# Tuning a minibinder against a putative gamma-glutamylcyclotransferase

The target, a putative gamma-glutamylcyclotransferase from *Pseudobythopirellula maris*: MTAMPPTRLFTYGTLQVAEVWRDVVGREFPSSPAVAHDLATFRVHGAGYPGAVIEKGATTPGVVYSGLDAEALRRLDRFEGSQYQRLEIRVESNTGVSLMADAYLMAPGREGELTTEAWTLERFVASGALAAFQARFGGFCWMEDGND

The starting binder, 93 residues long: SLEALAQELLKQGLEQFNYAYFKMQNEYNALHGGGFPEFFEKNADKILKNLFKRMRPDFKAFFEEKGLSKEEQEEILEILKKKVYDLFVELMQ

Here is the predicted structure of the unmutated complex.
């Protein structure tokens, strides 16, 4: 019996950004670009964040993180919440190697919460939404000293 | 209803609220070695007030889209504050 391999996680949303990952997970993990085949991403209705569904023929660029342990996955599961389910998918590494990784897809029966608007990190960055997100929560010192 | 609007606003900002929670927890624990649940319990009103101040642009955009009176906006934010408090308590578990 081989040792169970460390869990990989494919991210297609804001967790692709290293600072966001660090703020959620609290630890660094090796990462690299990857592509998920037969996966499409759309904006969640009423929100600026995405969800993913299986869609034959679609491709979704993202980042795969490796060597995740149970604590990292617990934080990620709590961050993503019940809107998503974590399940194993096939991804292609930036060197063309096929890998298995977990990913957060829309929970069963919640696919209808997606709009038809494709979501991409490129647009999220270009629109200024990432910078606004980071600025809003940067310097969280107010929790330590709201009164000076 | 104002409750339904508060729920809609919670959903709109859910990733941001969850992100803020983990960022606060991680930063607090890194500085103090632990104890964030007790700190949050003692300071919840102040923490949520400051979080909402930072999120004011998103709230303003939502209220303008819905065409709400100032009184309605204030009521929705109070309901939302309770919902975010409950969210953070759940995330602590």
């Amino acid at each position: 019996m081989t040792a169970m391999p460390p869990t990989r996680l494919f991210t297609y949303g804001t967790l692709q950004v290293a600072e966001v990952w660090r703020d959620v997970v609290g630890r660094e993990f090796p990462s690299s670009p990857a592509v998920a085949h037969d996966l499409a991403t759309f904006r969640v209705h009423g929100a600026g964040y995405p969800g993913a569904v299986i869609e034959k023929g679609a491709t979704t660029p993202g980042v795969v993180y490796s060597g995740l342990d149970a604590e990292a996955l617990r934080r990620l599961d709590r961050f993503e919440g019940s809107q998503y389910q974590r399940l194993e998918i096939r991804v292609e590494s930036n060197t063309g190697v096929s890998l298995m990784a977990d990913a957060y897809l829309m929970a069963p029966g919640r696919e209808g919460e997606l709009t038809t608007e494709a979501w991409t990190l490129e647009r999220f960055v270009a629109s200024g939404a990432l910078a606004a997100f980071q600025a809003r929560f940067g310097g969280f010192c107010w929790m330590e000293d709201g009164n000076d | 209803s104002l409750e339904a609007l508060a729920q809609e606003l919670l959903k709109q900002g859910l990733e941001q609220f969850n992100y803020a929670y983990f960022k606060m927890q991680n930063e607090y624990n890194a500085l103090h070695g632990g104890g964030f649940p007790e700190f949050f319990e003692k300071n919840a009103d102040k923490i949520l007030k400051n979080l909402f101040k930072r999120m004011r642009p998103d709230f303003k955009a939502f209220f303008e889209e819905k065409g709400l009176s100032k009184e309605e906006q204030e009521e929705i934010l109070e309901i939302l504050k309770k919902k975010v408090y409950d969210l953070f308590v759940e995330l602590m578990q």

The binder lays its first helix across a site that includes the target's Tyr49, Phe79, Phe133 and Phe137, bordered by its charged Asp23, Arg75, Arg78 and Arg136. The binder's second and third helices touch the edges. All structures and binding effects here are computed, not observed. Each mutant is built from, and compared with, the working design, initially the starting binder.

## 1. Met24Ala

Is Met24Ala predicted to weaken or strengthen the binder's grip? It is predicted to weaken it.

Met24, on the binder's first helix, rests against the target's Phe140 and Trp142. Alanine reaches only Phe140, and the binder's Ile47 also loses Trp142. The longer side chain probably helps hold this greasy cluster together, and it stays.

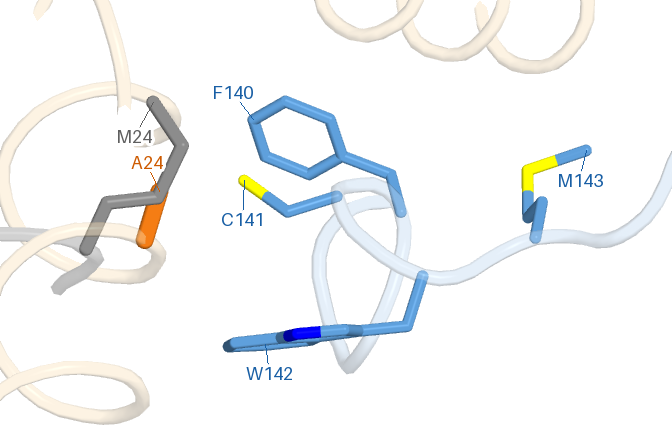
Met24Ala beside the target's Phe140 and Trp142, with the old side chain gray, the new one orange and target residues blue. In every panel, a dashed line is a polar contact in that particular model; a bond that most other predictions lack is treated as absent in the text.

## 2. Gln12Leu + Lys23Tyr

What impact does Gln12Leu + Lys23Tyr have on computed binding strength? It falls sharply.

Both positions are on the first helix. Gln12 lies against the target's Gly46, which leucine only grazes. Tyr23 reaches the target's Phe140 and hydrogen-bonds to its Gly139 backbone, but gives up lysine's salt bridge to the target's Asp23. Losing that charge pair is a plausible cause, though the mutations are not separated. Neither is kept.

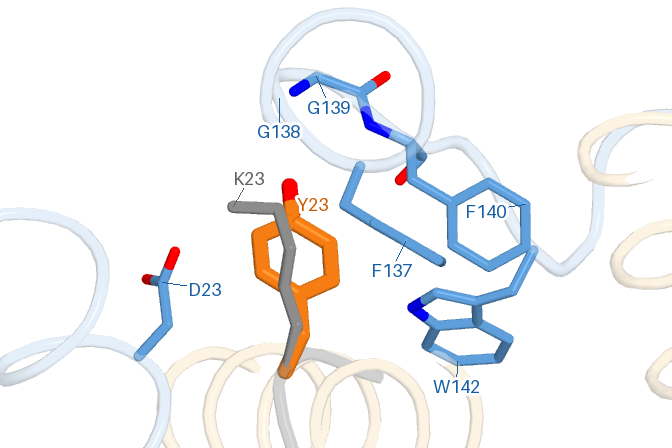
Lys23Tyr near the target's Asp23, Phe137, Gly139 and Phe140.

## 3. Met92Gln

What affinity change is expected for Met92Gln? A decrease.

Neither side chain at this third-helix position makes lasting contact with the target. The binder's distant Lys11 and Gln12 lose interactions, but the local contacts do not explain why. Methionine remains.

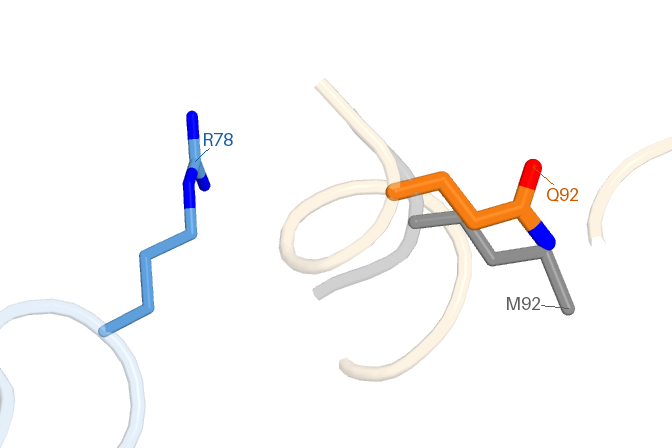
Met92Gln with the target's Arg78.

## 4. Phe22Lys

Would Phe22Lys change the predicted binding? Yes, it becomes much weaker.

Phe22, on the first helix, nestles among the target's Val24, Arg75, Arg78 and Phe79. The mutant cannot be placed reliably, so its contacts are unknown. Presumably lysine both forfeits the ring's packing and brings positive charge toward the arginines. Phe22 stays.

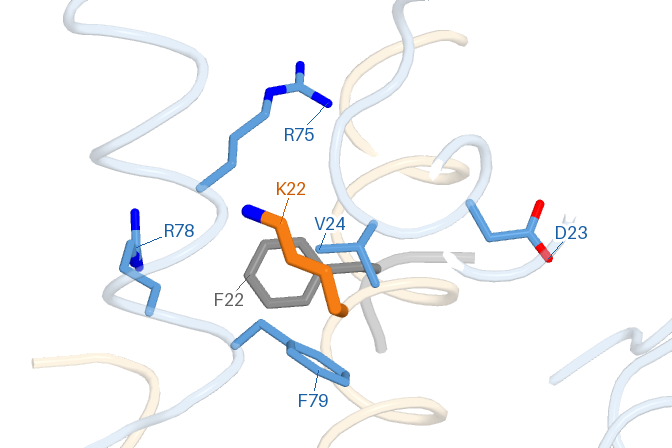
Phe22Lys among the target's Val24, Arg75, Arg78 and Phe79.

## 5. Tyr19Val + Phe39Met

What is the modelled effect of Tyr19Val + Phe39Met, in brief? Strongly negative.

First-helix Tyr19 touches the target's Val20, Val24, Phe133 and Phe137 and hydrogen-bonds to its Asp23. Second-helix Phe39 meets the target's Met143. This mutant also has no trustworthy bound arrangement. Valine lacks tyrosine's reach and hydroxyl, making it the likelier culprit, but Phe39Met may contribute. Both are dropped.

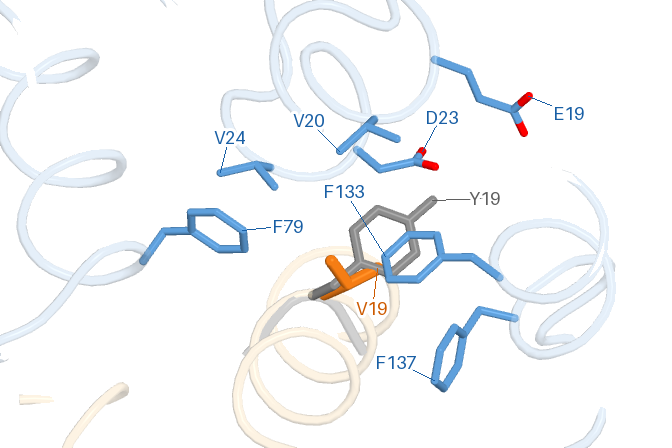
Tyr19Val, overlaid on the earlier design's pose, near the target's Val20, Asp23, Phe133 and Phe137.

## 6. Glu15Phe

Will Glu15Phe let the binder engage the target more strongly? Yes, the prediction is for stronger binding.

Glu15, on the first helix, hydrogen-bonds to the target's Thr14 while lying against its Tyr49 and Phe79. Phenylalanine trades that bond for nonpolar contact with Thr14, keeps both aromatic neighbors and reaches the target's Phe133. A ring seems to suit these surroundings better than a charge, even though the binder's Lys11 and Gln12 lose contacts. Glu15Phe enters the working design.

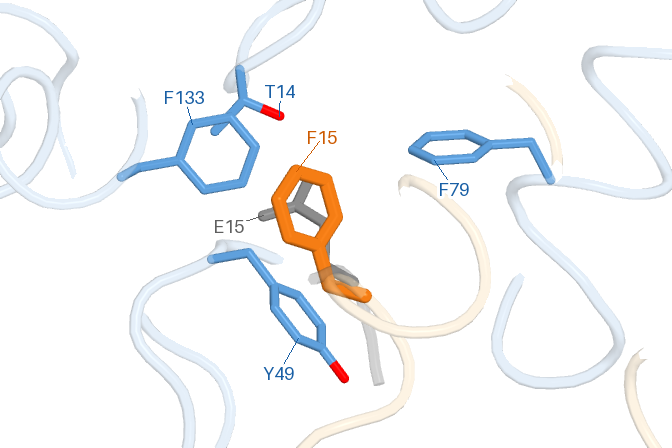
Glu15Phe among the target's Thr14, Tyr49, Phe79 and Phe133.

## 7. Gln16Phe

Does Gln16Phe loosen or tighten the predicted grip? It tightens it.

In the working design, Gln16 touches the target's Phe137. Phenylalanine instead settles against the target's Ala129, Leu130 and Phe133, while the binder's neighboring Phe15 exchanges Phe133 for the target's Val20 and Leu130. The adjacent rings appear to cover a continuous hydrophobic surface. Gln16Phe is carried forward.

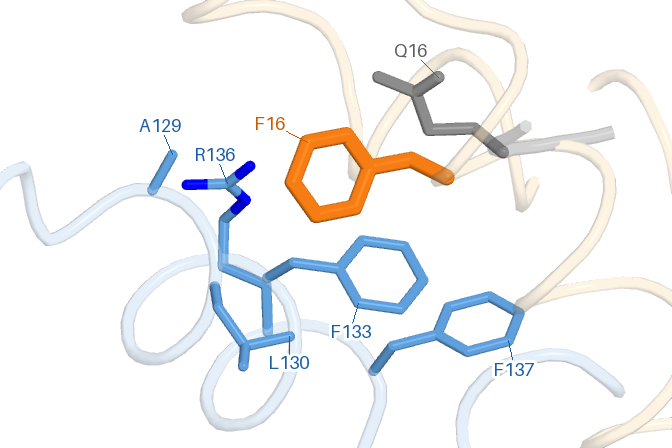
Gln16Phe beside the target's Ala129, Leu130, Phe133 and Phe137.

## 8. Phe15Asp

How does Phe15Asp affect modelled binding strength? It drops steeply.

The binder's Phe15 now contacts the target's Thr14, Val20, Tyr49, Phe79, Phe124 and Leu130. Aspartate retains only Tyr49, and the binder's Phe16 slips off the target's Ala129 and Leu130. Like the original glutamate, this acid seems a poor match for a largely nonpolar pocket. Phe15 is retained.

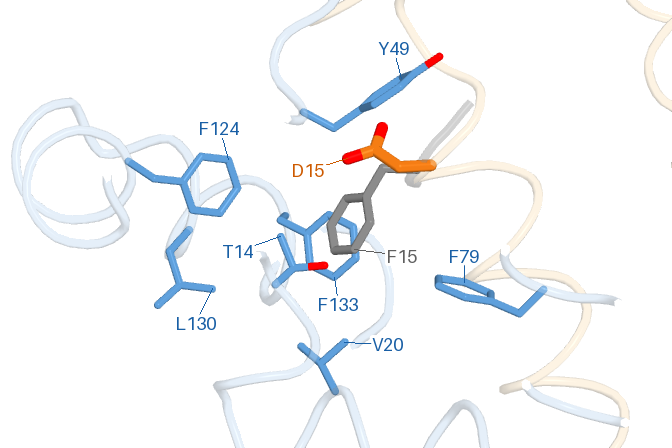
Phe15Asp among the target's Val20, Tyr49, Phe79, Phe124 and Leu130.

## 9. Leu31Lys

Which way is affinity expected to move with Leu31Lys? Downward.

Leu31, toward the end of the first helix, leans on the target's Phe140. Lysine finds no stable partner here, and the binder's Leu14 and Phe15 also shed some contacts. Giving up a hydrophobic contact without a local replacement may explain the decline. The working design is unchanged.

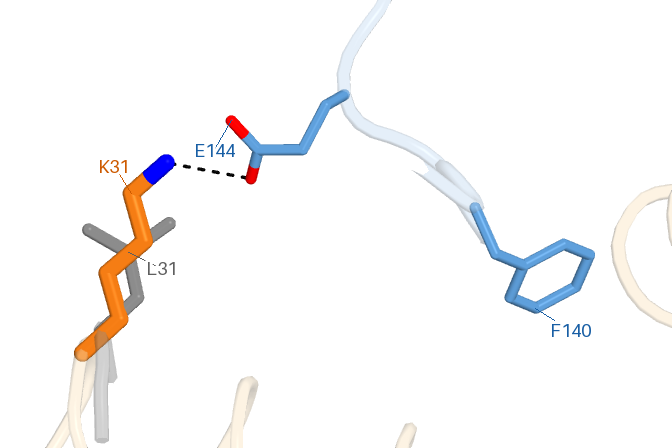
Leu31Lys with the target's Phe140 and Glu144.

## 10. Lys11Asp + Gln12Glu

Would Lys11Asp + Gln12Glu bind any differently in the prediction? Yes, far more weakly.

In the working design's model, the binder's Lys11 again forms a salt bridge with the target's Glu113 and a backbone hydrogen bond to its Tyr49. Gln12 only skims the target's nearby loop. Neither new acid holds a contact, and the binder shifts on the target. Added negative charge may be unwelcome near Glu113, although the blame cannot be divided. Both are discarded.

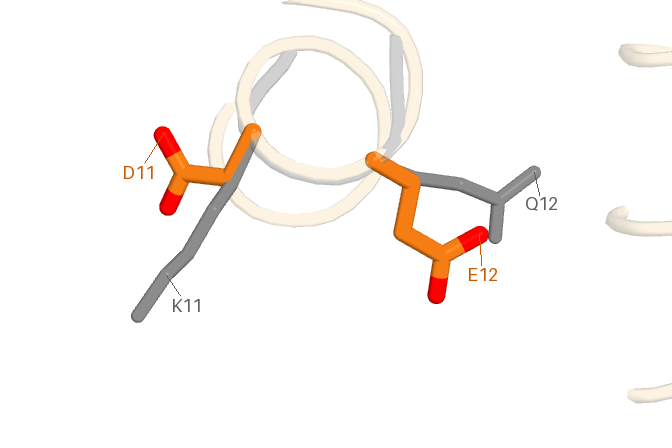
Lys11Asp + Gln12Glu, with the old binder overlaid on the new pose and no target residue close enough to draw.

## 11. Phe22Met + Gln25Arg

What is the computed effect of Phe22Met + Gln25Arg? Negative.

Of Phe22's partners on the target, methionine keeps only Phe79. Arg25 replaces a glutamine that brushes the target's Arg75, putting like charges close together, and the binder's Asn26 loses its hydrogen bond to that arginine. Poorer packing, repulsion or both could be responsible. Neither mutation is adopted.

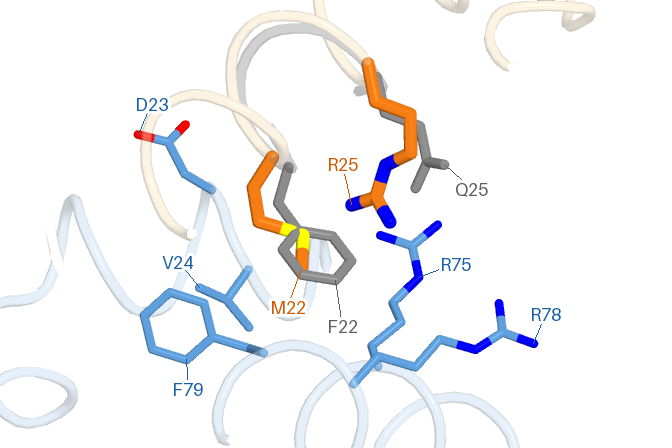
Phe22Met + Gln25Arg near the target's Val24, Arg75, Arg78 and Phe79.

## 12. Arg54Trp

Is Arg54Trp expected to make the binder engage more strongly? No, about as strongly.

Second-helix Arg54 lies along the target's Arg136, Phe137 and Cys141 and hydrogen-bonds to the Arg136 backbone. Tryptophan keeps the Phe137 contact and a separate bond from the binder's own backbone to Arg136. The lost interactions seem either dispensable or offset by the large ring. Arginine stays.

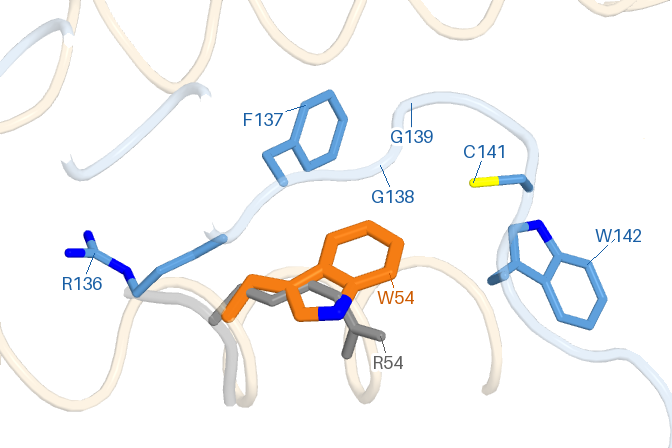
Arg54Trp beside the target's Arg136, Phe137 and Cys141.

## 13. Asn18Lys + Leu31Lys

Does Asn18Lys + Leu31Lys weaken or strengthen the modelled grip? It strengthens it.

First-helix Asn18 touches the target's Phe79 and hydrogen-bonds to its backbone. The longer lysine does both and also bonds to the target's Glu80 backbone. Lys31 leaves the target's Phe140 for a salt bridge with its Glu144, while the binder's Tyr28 and Phe39 take up Phe140.

Since Leu31Lys alone lowers predicted binding in this same background, the gain probably depends on Lys18. However, Asn18Lys is not tested alone, and the new salt bridge may help. Both join the working design.

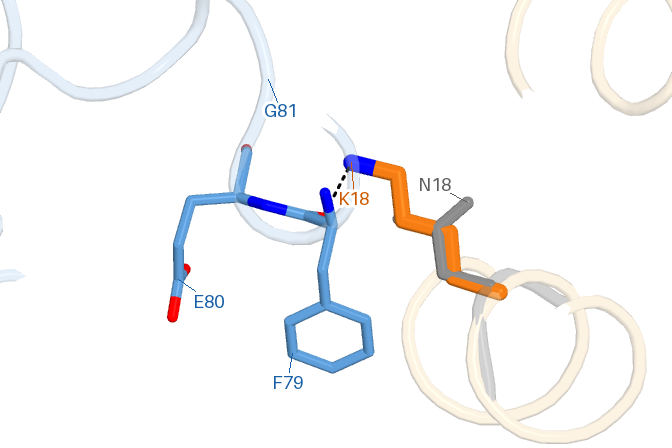
Asn18Lys beside the target's Phe79, Glu80 and Gly81.

## 14. Tyr28Val + Lys46Leu

What does Tyr28Val + Lys46Leu do to predicted binding strength? It lowers it.

First-helix Tyr28 rests on the target's Phe140, whereas valine meets its Trp142. On the second helix, leucine makes fuller contact with the target's Met143 than Lys46 does. Farther away, the binder's Phe15 and Phe16 lose the target's Leu130 and Ala129, respectively. The added edge contact may not repay these losses, but neither mutation can be singled out. Both are left behind.

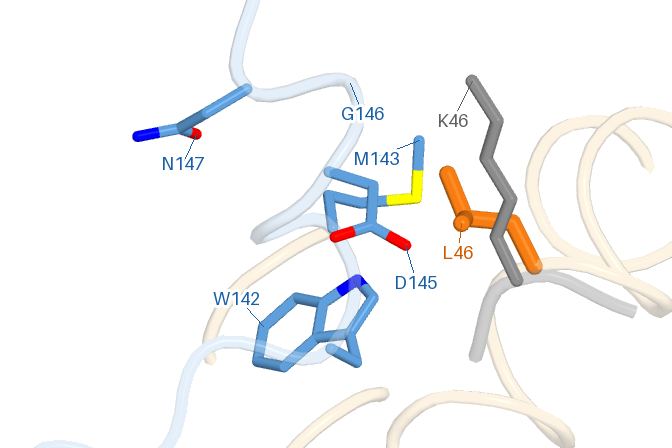
Lys46Leu near the target's Trp142 and Met143.

## 15. Phe16Arg

What change in affinity is expected from Phe16Arg? A large decrease.

The binder's Phe16 covers the target's Ala129, Leu130 and Phe133. Arginine abandons them for the target's Phe137, bringing its charge near the target's Arg136. Glutamine also misses Ala129 and Leu130, so hydrophobic coverage probably matters here, with repulsion an added cost for arginine. Phe16 stays.

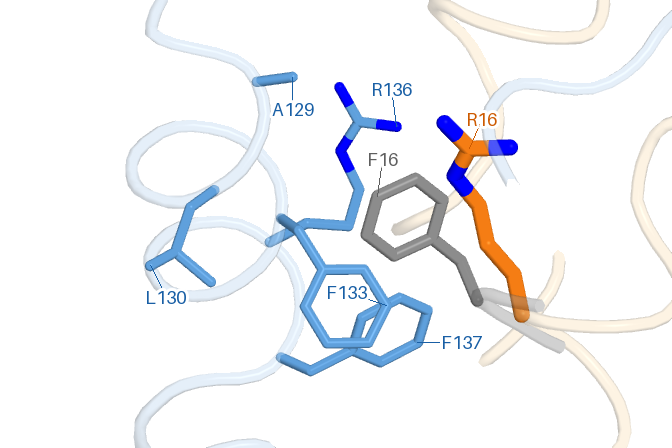
Phe16Arg near the target's Leu130, Phe133, Arg136 and Phe137.

## 16. Glu90Ser

Would Glu90Ser make any difference to computed binding? No, essentially none.

Third-helix Glu90 has only glancing contact with the target's Arg78. Ser90 hydrogen-bonds to that arginine through its backbone, which needs no particular side chain. The position appears tolerant, and glutamate is kept.

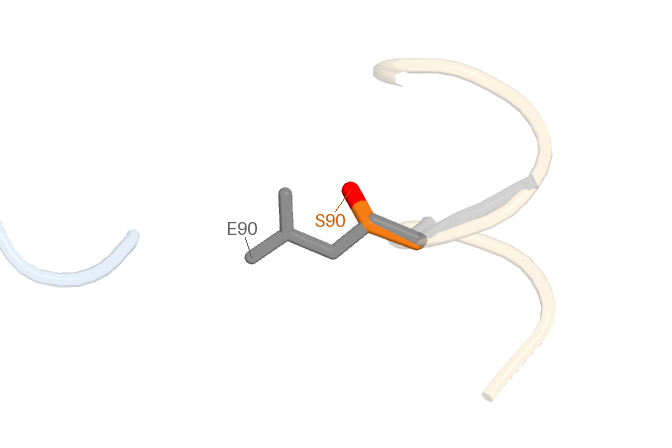
Glu90Ser, with no target residue close enough to draw.

## What the target favors

The best design overall carries Glu15Phe + Gln16Phe + Asn18Lys + Leu31Lys. It is predicted to bind far better than the starting binder, with a confidently modelled interface.

Its sequence: SLEALAQELLKQGLFFFKYAYFKMQNEYNAKHGGGFPEFFEKNADKILKNLFKRMRPDFKAFFEEKGLSKEEQEEILEILKKKVYDLFVELMQ

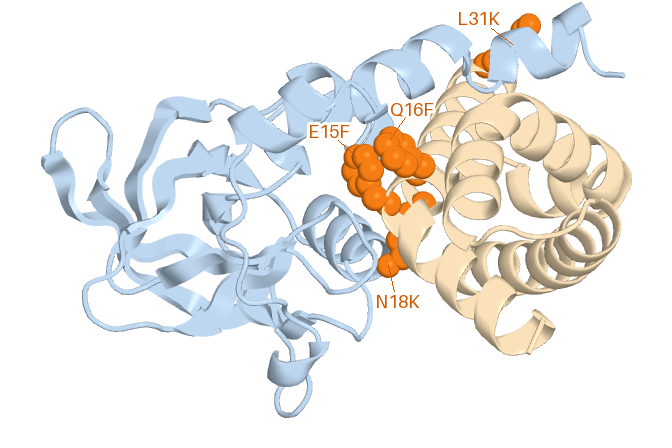
The final complex, with the target pale blue, the binder pale orange and side chains that differ from the start as orange spheres.

The predictions favor an aromatic face on the binder's first helix. Phe15 fills the pocket around the target's Val20, Phe79 and Phe124, Phe16 covers the target's Ala129, Leu130 and Phe133, and Phe22 fits between the target's Val24, Phe79 and flanking arginines. Tyr19 combines packing with hydrogen bonds to the target's Asp23 and Gln134, though its only replacement comes in a pair. At binder position 24, methionine is preferred to alanine.

Around this core, the models favor lysines with partners: the binder's Lys18 at the target's Phe79 and Glu80 backbone, Lys23 at the target's Asp23, and Lys31 at the target's Glu144. The support for each comes from paired mutations, and Lys31 is favorable only alongside Lys18. Binder positions 54 and 90 tolerate the substitutions tried.

The predictions argue against charged side chains at binder positions 15, 16 and 22, acids at 11 and 12 together, and new positive charge facing the target's Arg75, Arg78 or Arg136.